The starting design was a 63-residue minibinder that lay across a BACON domain-containing protein from Bacteroidales, touching it with two helices. All structures and effects on binding described here were predicted by computation, and none was measured.

Target sequence: MKRLNFFKLLSLVMFSIFSSCSTPSFEETIDGKQSDTIGLSINDTTVDSNGKQLTATTQGMNWKFSEIYDNSKMIEFDNQTTLPFSINGEWFSIVKQSETKFAINVSPNKTGKCRVLEIVMVDRNYSCRLNISQNK

Starting binder sequence: DEEIADAIYRALSYILRRLRAYYYDNPGSEGAREAARIYNELDIISEAVKEYIRRRKRERAAQ

The two are predicted to dock like this:
């Protein structure tokens, strides 16, 4: 039988391919080869338990919110063409003020646990992610 | 349960974003047409997962 040796060889090839594609930095590397058409002004941020308002601007005007997660739980929303519009969660609000500007309001954290707001934005073939972590 | 559904939605959303990127990066190609077909199939599943999550949230709120 060559089947067993072939399976081992095939497994090694598949493992190598999957290993190349399975790291967290993989997503950043792939997006890094694409032109940044959003140009987001802020990076991942940690805020104190007291809460904070953050303001973000973009260089691009054609992006949309793609996904929003509250500690990995989906927040349902619809992008609106009429601005401003809001996306509200239990402890945050996001207000898209213009095609190039949005604000994030983070409420005081009284849960005793760290929590993370994840915002994914897309423009055609480009995407970026913004994480706002709040201390307990 | 909702935790599994949220994980599935997140995974589908990532795949859909990658298919969309491929489509825009390869205009007019056979691969782009295939990516669009796969996108449409997975989008149906993604919408079903969203509806399941929405329904479970309503059921819990009614308790």
């Amino acid at each position: 039988m060559k089947r067993l040796n072939f399976f081992k060889l095939l497994s090694l090839v598949m493992f190598s391919i999957f290993s190349s594609c399975s790291t967290p930095s993989f997503e950043e590397t792939i997006d890094g080869k694409q032109s940044d058409t959003i140009g987001l002004s802020i990076n991942d941020t940690t805020v104190d338990s007291n809460g904070k308002q953050l303001t973000a601007t973009t260089q691009g005007m054609n992006w949309k919110f793609s996904e929003i997660y509250d500690n990995s739980k989906m927040i349902e929303f619809d992008n609106q063409t009429t601005l401003p519009f809001s996306i509200n969660g239990e402890w945050f609000s996001i207000v898209k003020q213009s095609e190039t500007k949005f604000a994030i309001n983070v409420s005081p954290n009284k849960t005793g646990k760290c929590r993370v707001l994840e915002i994914v934005m897309v423009d055609r073939n480009y995407s970026c992610r913004l994480n706002i972590s709040q201390n307990k | 349960d909702e935790e599994i559904a949220d994980a599935i939605y997140r995974a589908l959303s990532y795949i859909l974003r990658r298919l969309r990127a491929y489509y825009y990066d390869n205009p007019g190609s056979e691969g782009a047409r295939e990516a669009a077909r796969i996108y449409n199939e997975l989008d149906i599943i993604s919408e079903a997962v969203k509806e399941y999550i929405r329904r479970r949230k309503r059921e819990r709120a009614a308790q």

The binder's first helix supplied most of the interface. Near its start, D6 rested against target K73 and hydrogen-bonded to the backbone of M74. Binder Y9 packed on target Y69 and M74, while R10 lay on Y69 and paired with E118. Midway along, binder S13 and R17 met target E67, with R17 also covering V120 and V122, and R18 reached target I30 and D31. At the far end, binder A21, Y24 and D25 sat against the target loop carrying R124 and N125. From the second helix, K50, I53 and K57 gathered around target M74, and R54 formed a salt bridge with target E76.

The first mutant, K57R, ranked higher than the starting design. In the binder's second helix, arginine kept the hydrogen bond that lysine had made to the backbone of target M74. Elsewhere, binder R20 gained a hydrogen bond to the backbone of target R124. Arginine's broad guanidinium group offers more ways to donate a hydrogen bond and may have suited the M74 loop better, although the distant new contact could also have contributed. This mutant became the reference, the best design so far and the base for further mutations.

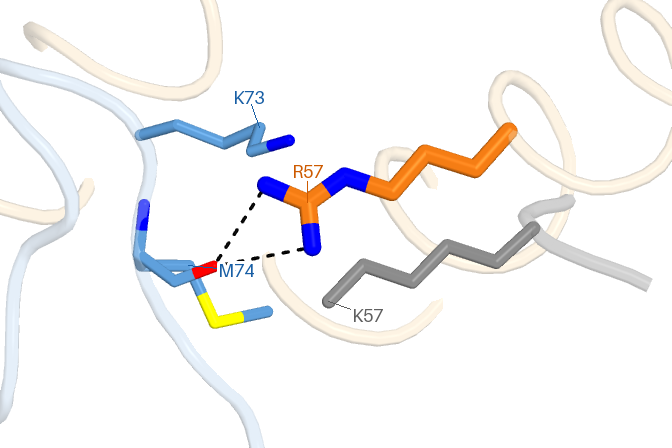
K57R beside target K73 and M74, with the old side chain in gray, the new one in orange and target residues in blue. Throughout, dashed lines are the polar contacts of just the one model drawn; only those that persist from model to model count as bonds in the text.

D6S, in the first helix, was expected to reduce affinity. Serine preserved both the packing on target K73 and the hydrogen bond to the M74 backbone, but the binder shifted. The contacts alone did not explain the loss, though removing a negative charge beside a target lysine may have cost some attraction. D6 was retained.

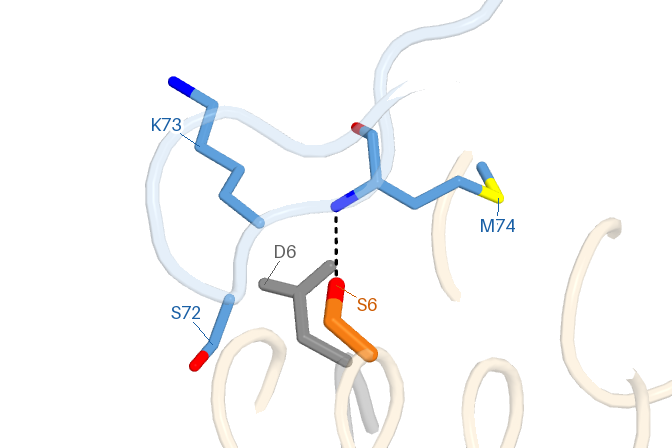
D6S with target S72, K73 and M74.

With R17Q, predicted affinity fell sharply. The arginine, in the middle of the first helix, had formed a salt bridge with target E67 while packing against that residue, V120 and V122. The mutant could not be placed on the target with confidence. Glutamine is polar but shorter and neutral, so it probably could not both satisfy the acid and cover the valines. The reference kept R17.

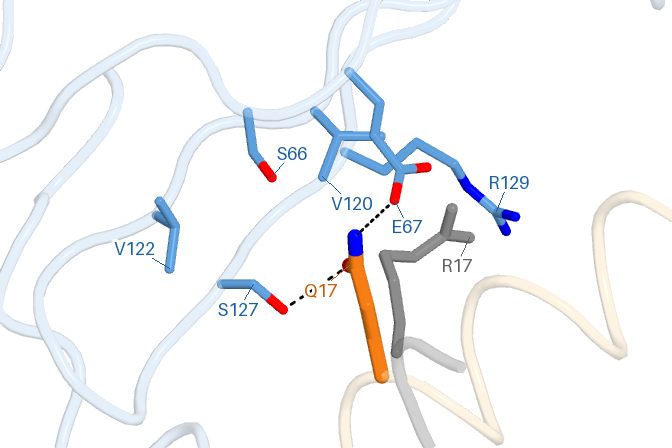
R17Q among target S66, E67, V120, V122, S127 and R129.

R54E ranked far lower than the reference. This second-helix mutation replaced the salt bridge to target E76 with a close approach of like charges. The glutamate packed against E76, and the binder moved. Turning attraction into repulsion was the likely cause, and the mutation was dropped.

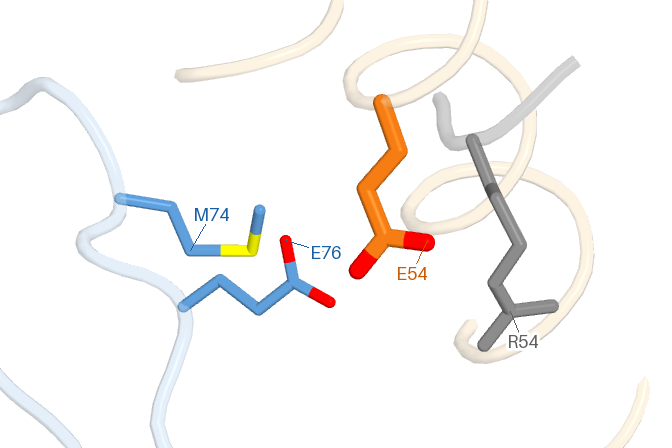
R54E near target M74 and E76.

I38V left predicted affinity about the same. In the reference, this second-helix isoleucine touched target L9, in the hydrophobic stretch near the target's N terminus. Valine, one carbon smaller, made no lasting contact. The pose also shifted, and binder D25 lost a hydrogen bond to target Q34. Neither contact appeared to contribute much, and the reference stayed as it was.

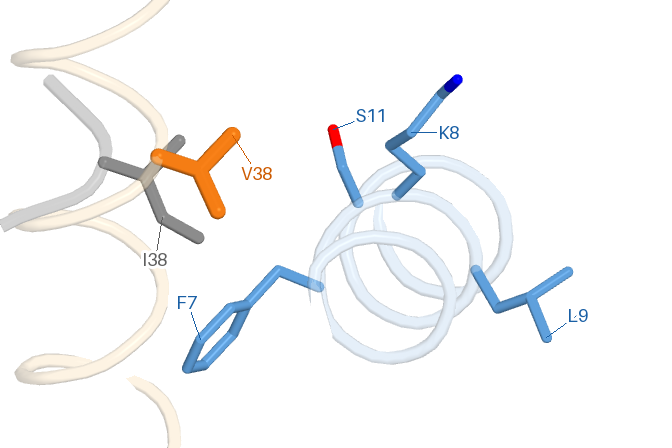
I38V with target F7, K8, L9 and S11.

E41K was computed to be roughly neutral. The glutamate, also in the second helix, had only grazed target N5, and the lysine found no consistent partner. As the binder shifted, its R10 gained a hydrogen bond to the backbone of target N71 and moved away from the like-charged R129, while its D25 lost the bond to target Q34. A charge reversal probably mattered little at a position so loosely engaged. It was not carried forward.

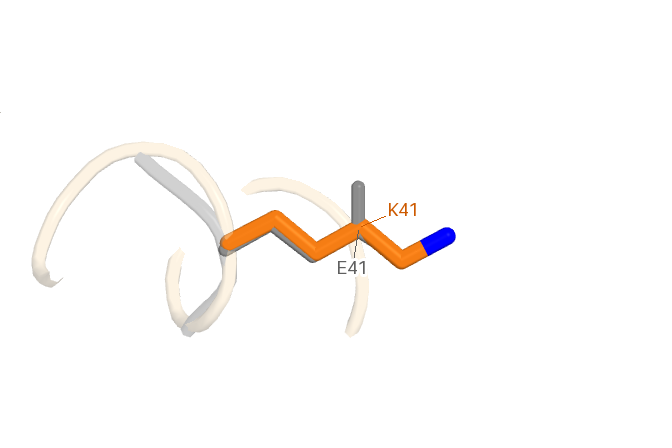
E41K, with the old binder laid onto the new pose and no target residue near enough to draw.

R17A was expected to reduce affinity greatly. Alanine removed the charge that paired with target E67 and nearly all of the side chain that lay over V120 and V122, and no reliable pose emerged. Alanine favors helices, so the loss more plausibly came from the missing interactions than from damage to the first helix. Arginine again stayed.

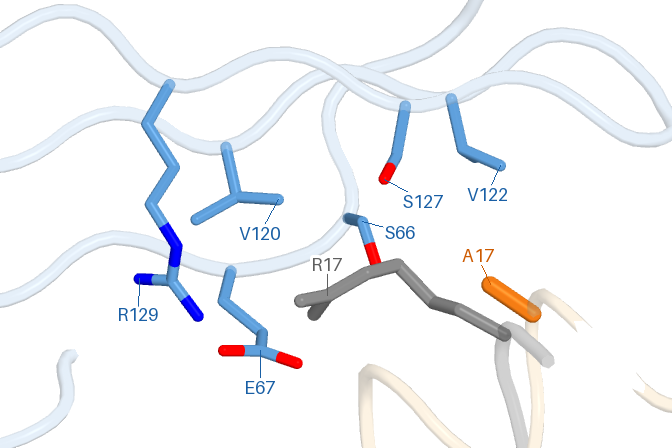
R17A with target S66, E67, V120, V122, S127 and R129.

Predicted affinity rose with I8R. Neither the isoleucine nor the arginine at this first-helix position held a steady contact with the target. The binder settled differently, however, and its I15 began to pack on target V13. The benefit seems to have been indirect, perhaps arising from that repositioning or from a more polar binder surface. The reference now carried I8R/K57R.

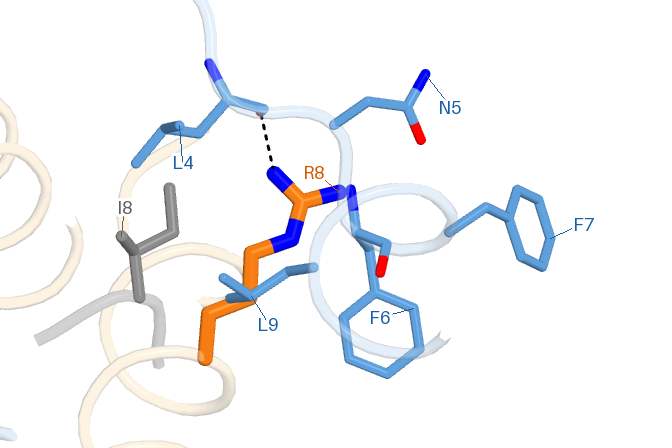
I8R with target L4, N5, F6, F7 and L9.

D6S, made on this new reference, ranked lower. Serine still hydrogen-bonded to the backbone of target M74, but this time it lost the packing on K73. Binder R17 also stopped packing on target E67, while R54 gained packing on E76. In both backgrounds, then, keeping the hydrogen bond was not enough, which suggested that aspartate's charge or reach mattered beside K73. The mutation was again set aside.

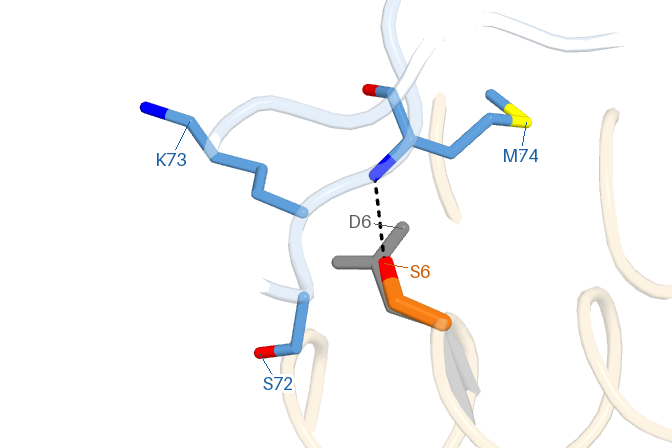
D6S beside target S72, K73 and M74, with the old binder laid onto the new pose.

Y9W was expected to hurt binding. The first-helix tyrosine had packed on target Y69 and M74. Tryptophan kept those partners and reached E67 as well, but the pose moved. The larger ring may have crowded a site that tyrosine already filled, or intruded on the acid that binder R17 paired with. Touching more of the target did not make a better design, and Y9 remained.

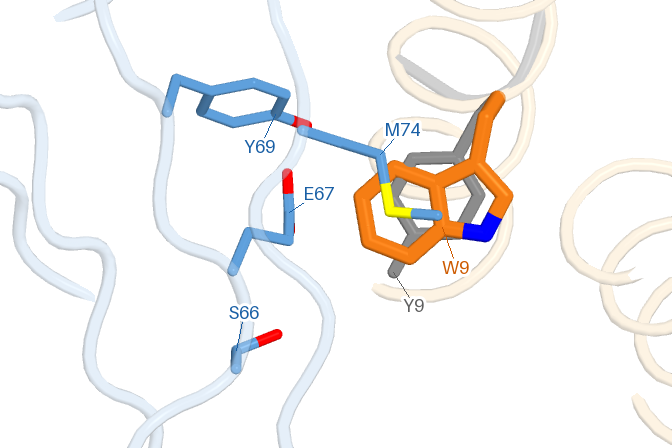
Y9W against target S66, E67, Y69 and M74, with the old binder laid onto the new pose.

A5G was computed to be favorable. Neither alanine nor glycine made a stable target contact from this position near the start of the first helix. The pose shifted, bringing binder R20 to pack on target R124 and binder R54 on target E76. Glycine usually destabilizes a helix, but so near the end it may have allowed a small adjustment that improved the fit elsewhere. The mutation was kept, making A5G/I8R/K57R the reference.

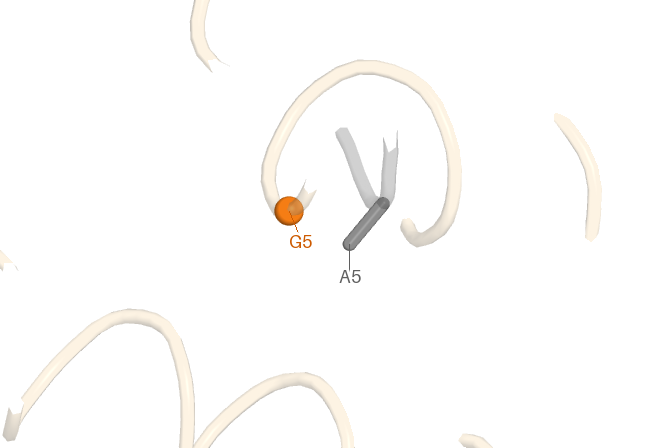
A5G, with no target residue close enough to be shown.

I38E ranked about level with that reference. The isoleucine now lay against target L10, whereas glutamate had no persistent contact and the binder shifted. Giving up a hydrophobic contact for a charged group at no clear cost suggested that this part of the second helix was peripheral to the interface. The reference was unchanged.

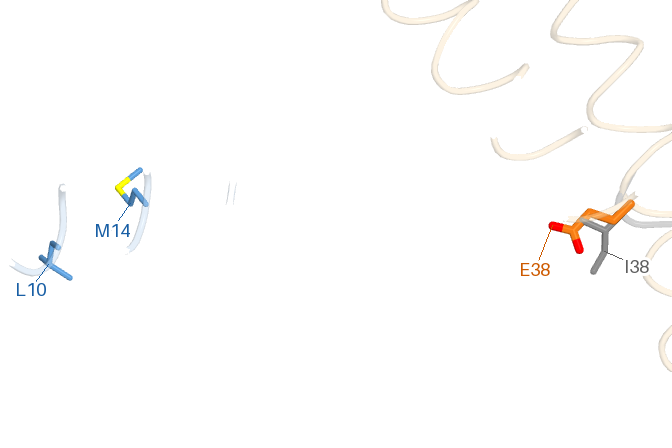
I38E near target L10 and M14.

For Y14A, predicted affinity hardly moved. The tyrosine had packed from the first helix onto F26 and E27, in a helix of the target. Alanine lost those contacts, and the pose adjusted. Removing a whole aromatic ring with so little effect implied that this packing added little, or that the adjustment made up for it. With no gain from the mutation, Y14 stayed.

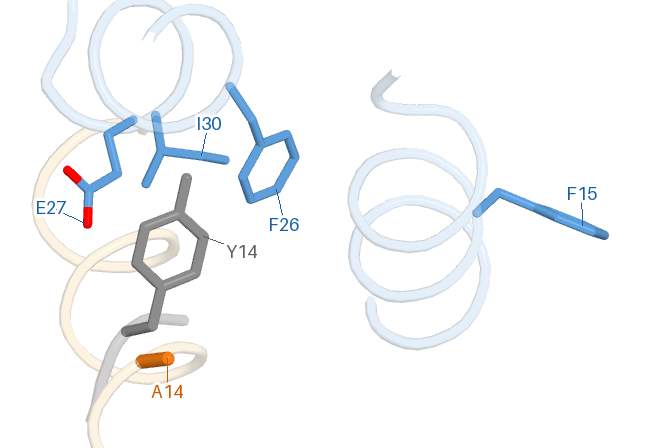
Y14A with target F15, F26, E27 and I30.

R17K was computed to be strongly unfavorable. In the reference, arginine bridged to target E67 and packed on V120 and V122, despite lying near the positive R129. Lysine kept the charge, yet like glutamine and alanine it yielded no trustworthy pose. Charge alone was therefore insufficient. The site probably needed arginine's reach and flat guanidinium group, which can share hydrogen bonds with a carboxylate while lying against a nonpolar surface. R17 was kept.

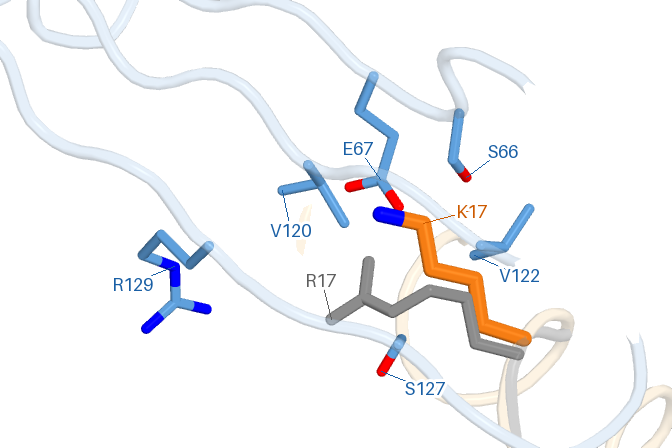
R17K among target S66, E67, V120, V122, S127 and R129, with the mutant laid onto the earlier design's pose.

I38V, made on the A5G/I8R/K57R reference, was expected neither to help nor to hurt. Valine gave up the isoleucine's packing on target L10 and found nothing steady in its place. This agreed with the earlier valine and glutamate mutants, in which contact with the target's N-terminal stretch also appeared dispensable. It was not adopted.

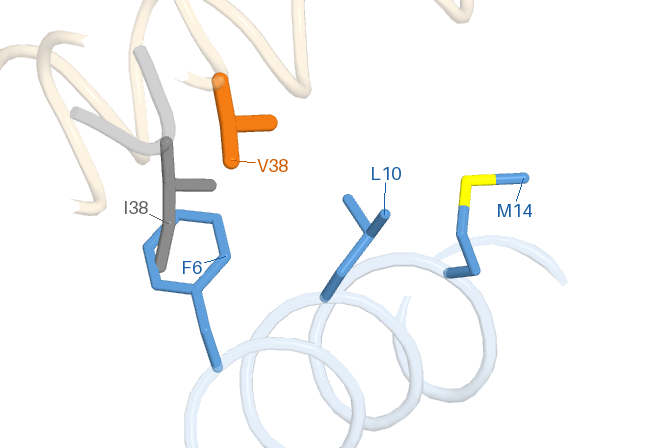
I38V with target F6, L10 and M14.

R54F ranked far below the reference. Arginine had both packed on target E76 and formed a salt bridge with it, and with phenylalanine the binder's placement became uncertain. An aromatic ring offers bulk but no positive charge to pair with a carboxylate. Together with R54E, this suggested that the position needed a partner for E76, and that merely avoiding repulsion was not enough. R54 remained.

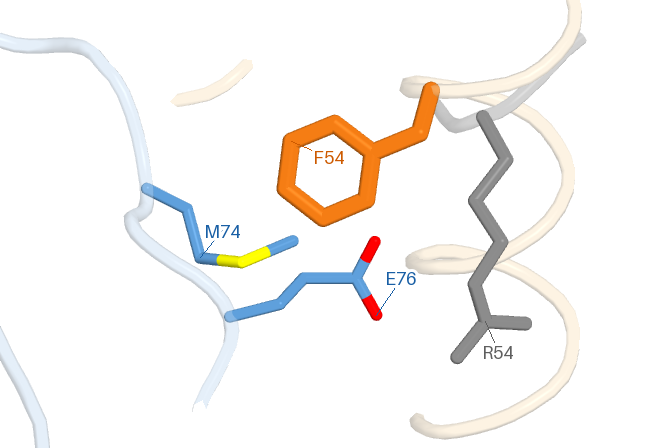
R54F beside target M74 and E76, with the mutant laid onto the earlier design's pose.

The best design overall was A5G/I8R/K57R, which ranked far higher than the start and had a confidently predicted interface. Of its three mutations, only K57R held a steady contact with the target, packing on K73 and hydrogen-bonding to the backbone of M74.

Final binder sequence: DEEIGDARYRALSYILRRLRAYYYDNPGSEGAREAARIYNELDIISEAVKEYIRRRRRERAAQ

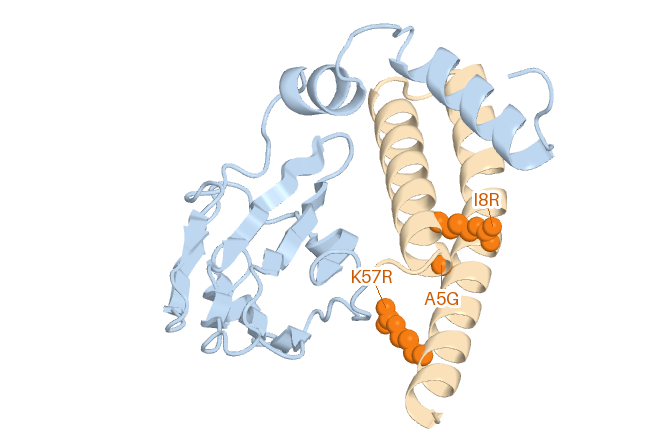
The final complex, with the target in pale blue, the binder in pale orange and the side chains that differ from the start as orange spheres.

For this target, the predictions favored above all two binder arginines facing acidic residues: R17, pairing with target E67 over V120 and V122, and R54, pairing with target E76. Every replacement tried at either position was heavily penalized, even lysine at 17. Around the target's K73 and M74, they favored aspartate over serine at binder position 6, tyrosine over the bulkier tryptophan at 9, and arginine over lysine at 57. Binder R10 against target E118, K50 and I53 against M74, and A21, Y24 and D25 against the R124 and N125 loop were present in both the starting and final designs, but their importance went untested.

Binder positions 14, 38 and 41 tolerated the mutations tried without improving. Glycine at 5 and arginine at 8 were favored, apparently for indirect reasons that may not transfer to another scaffold. The changes the predictions argued against were removing the charge beside target K73, enlarging the ring against Y69, placing an acid or an aromatic ring opposite E76, and shortening the arginine that reached E67.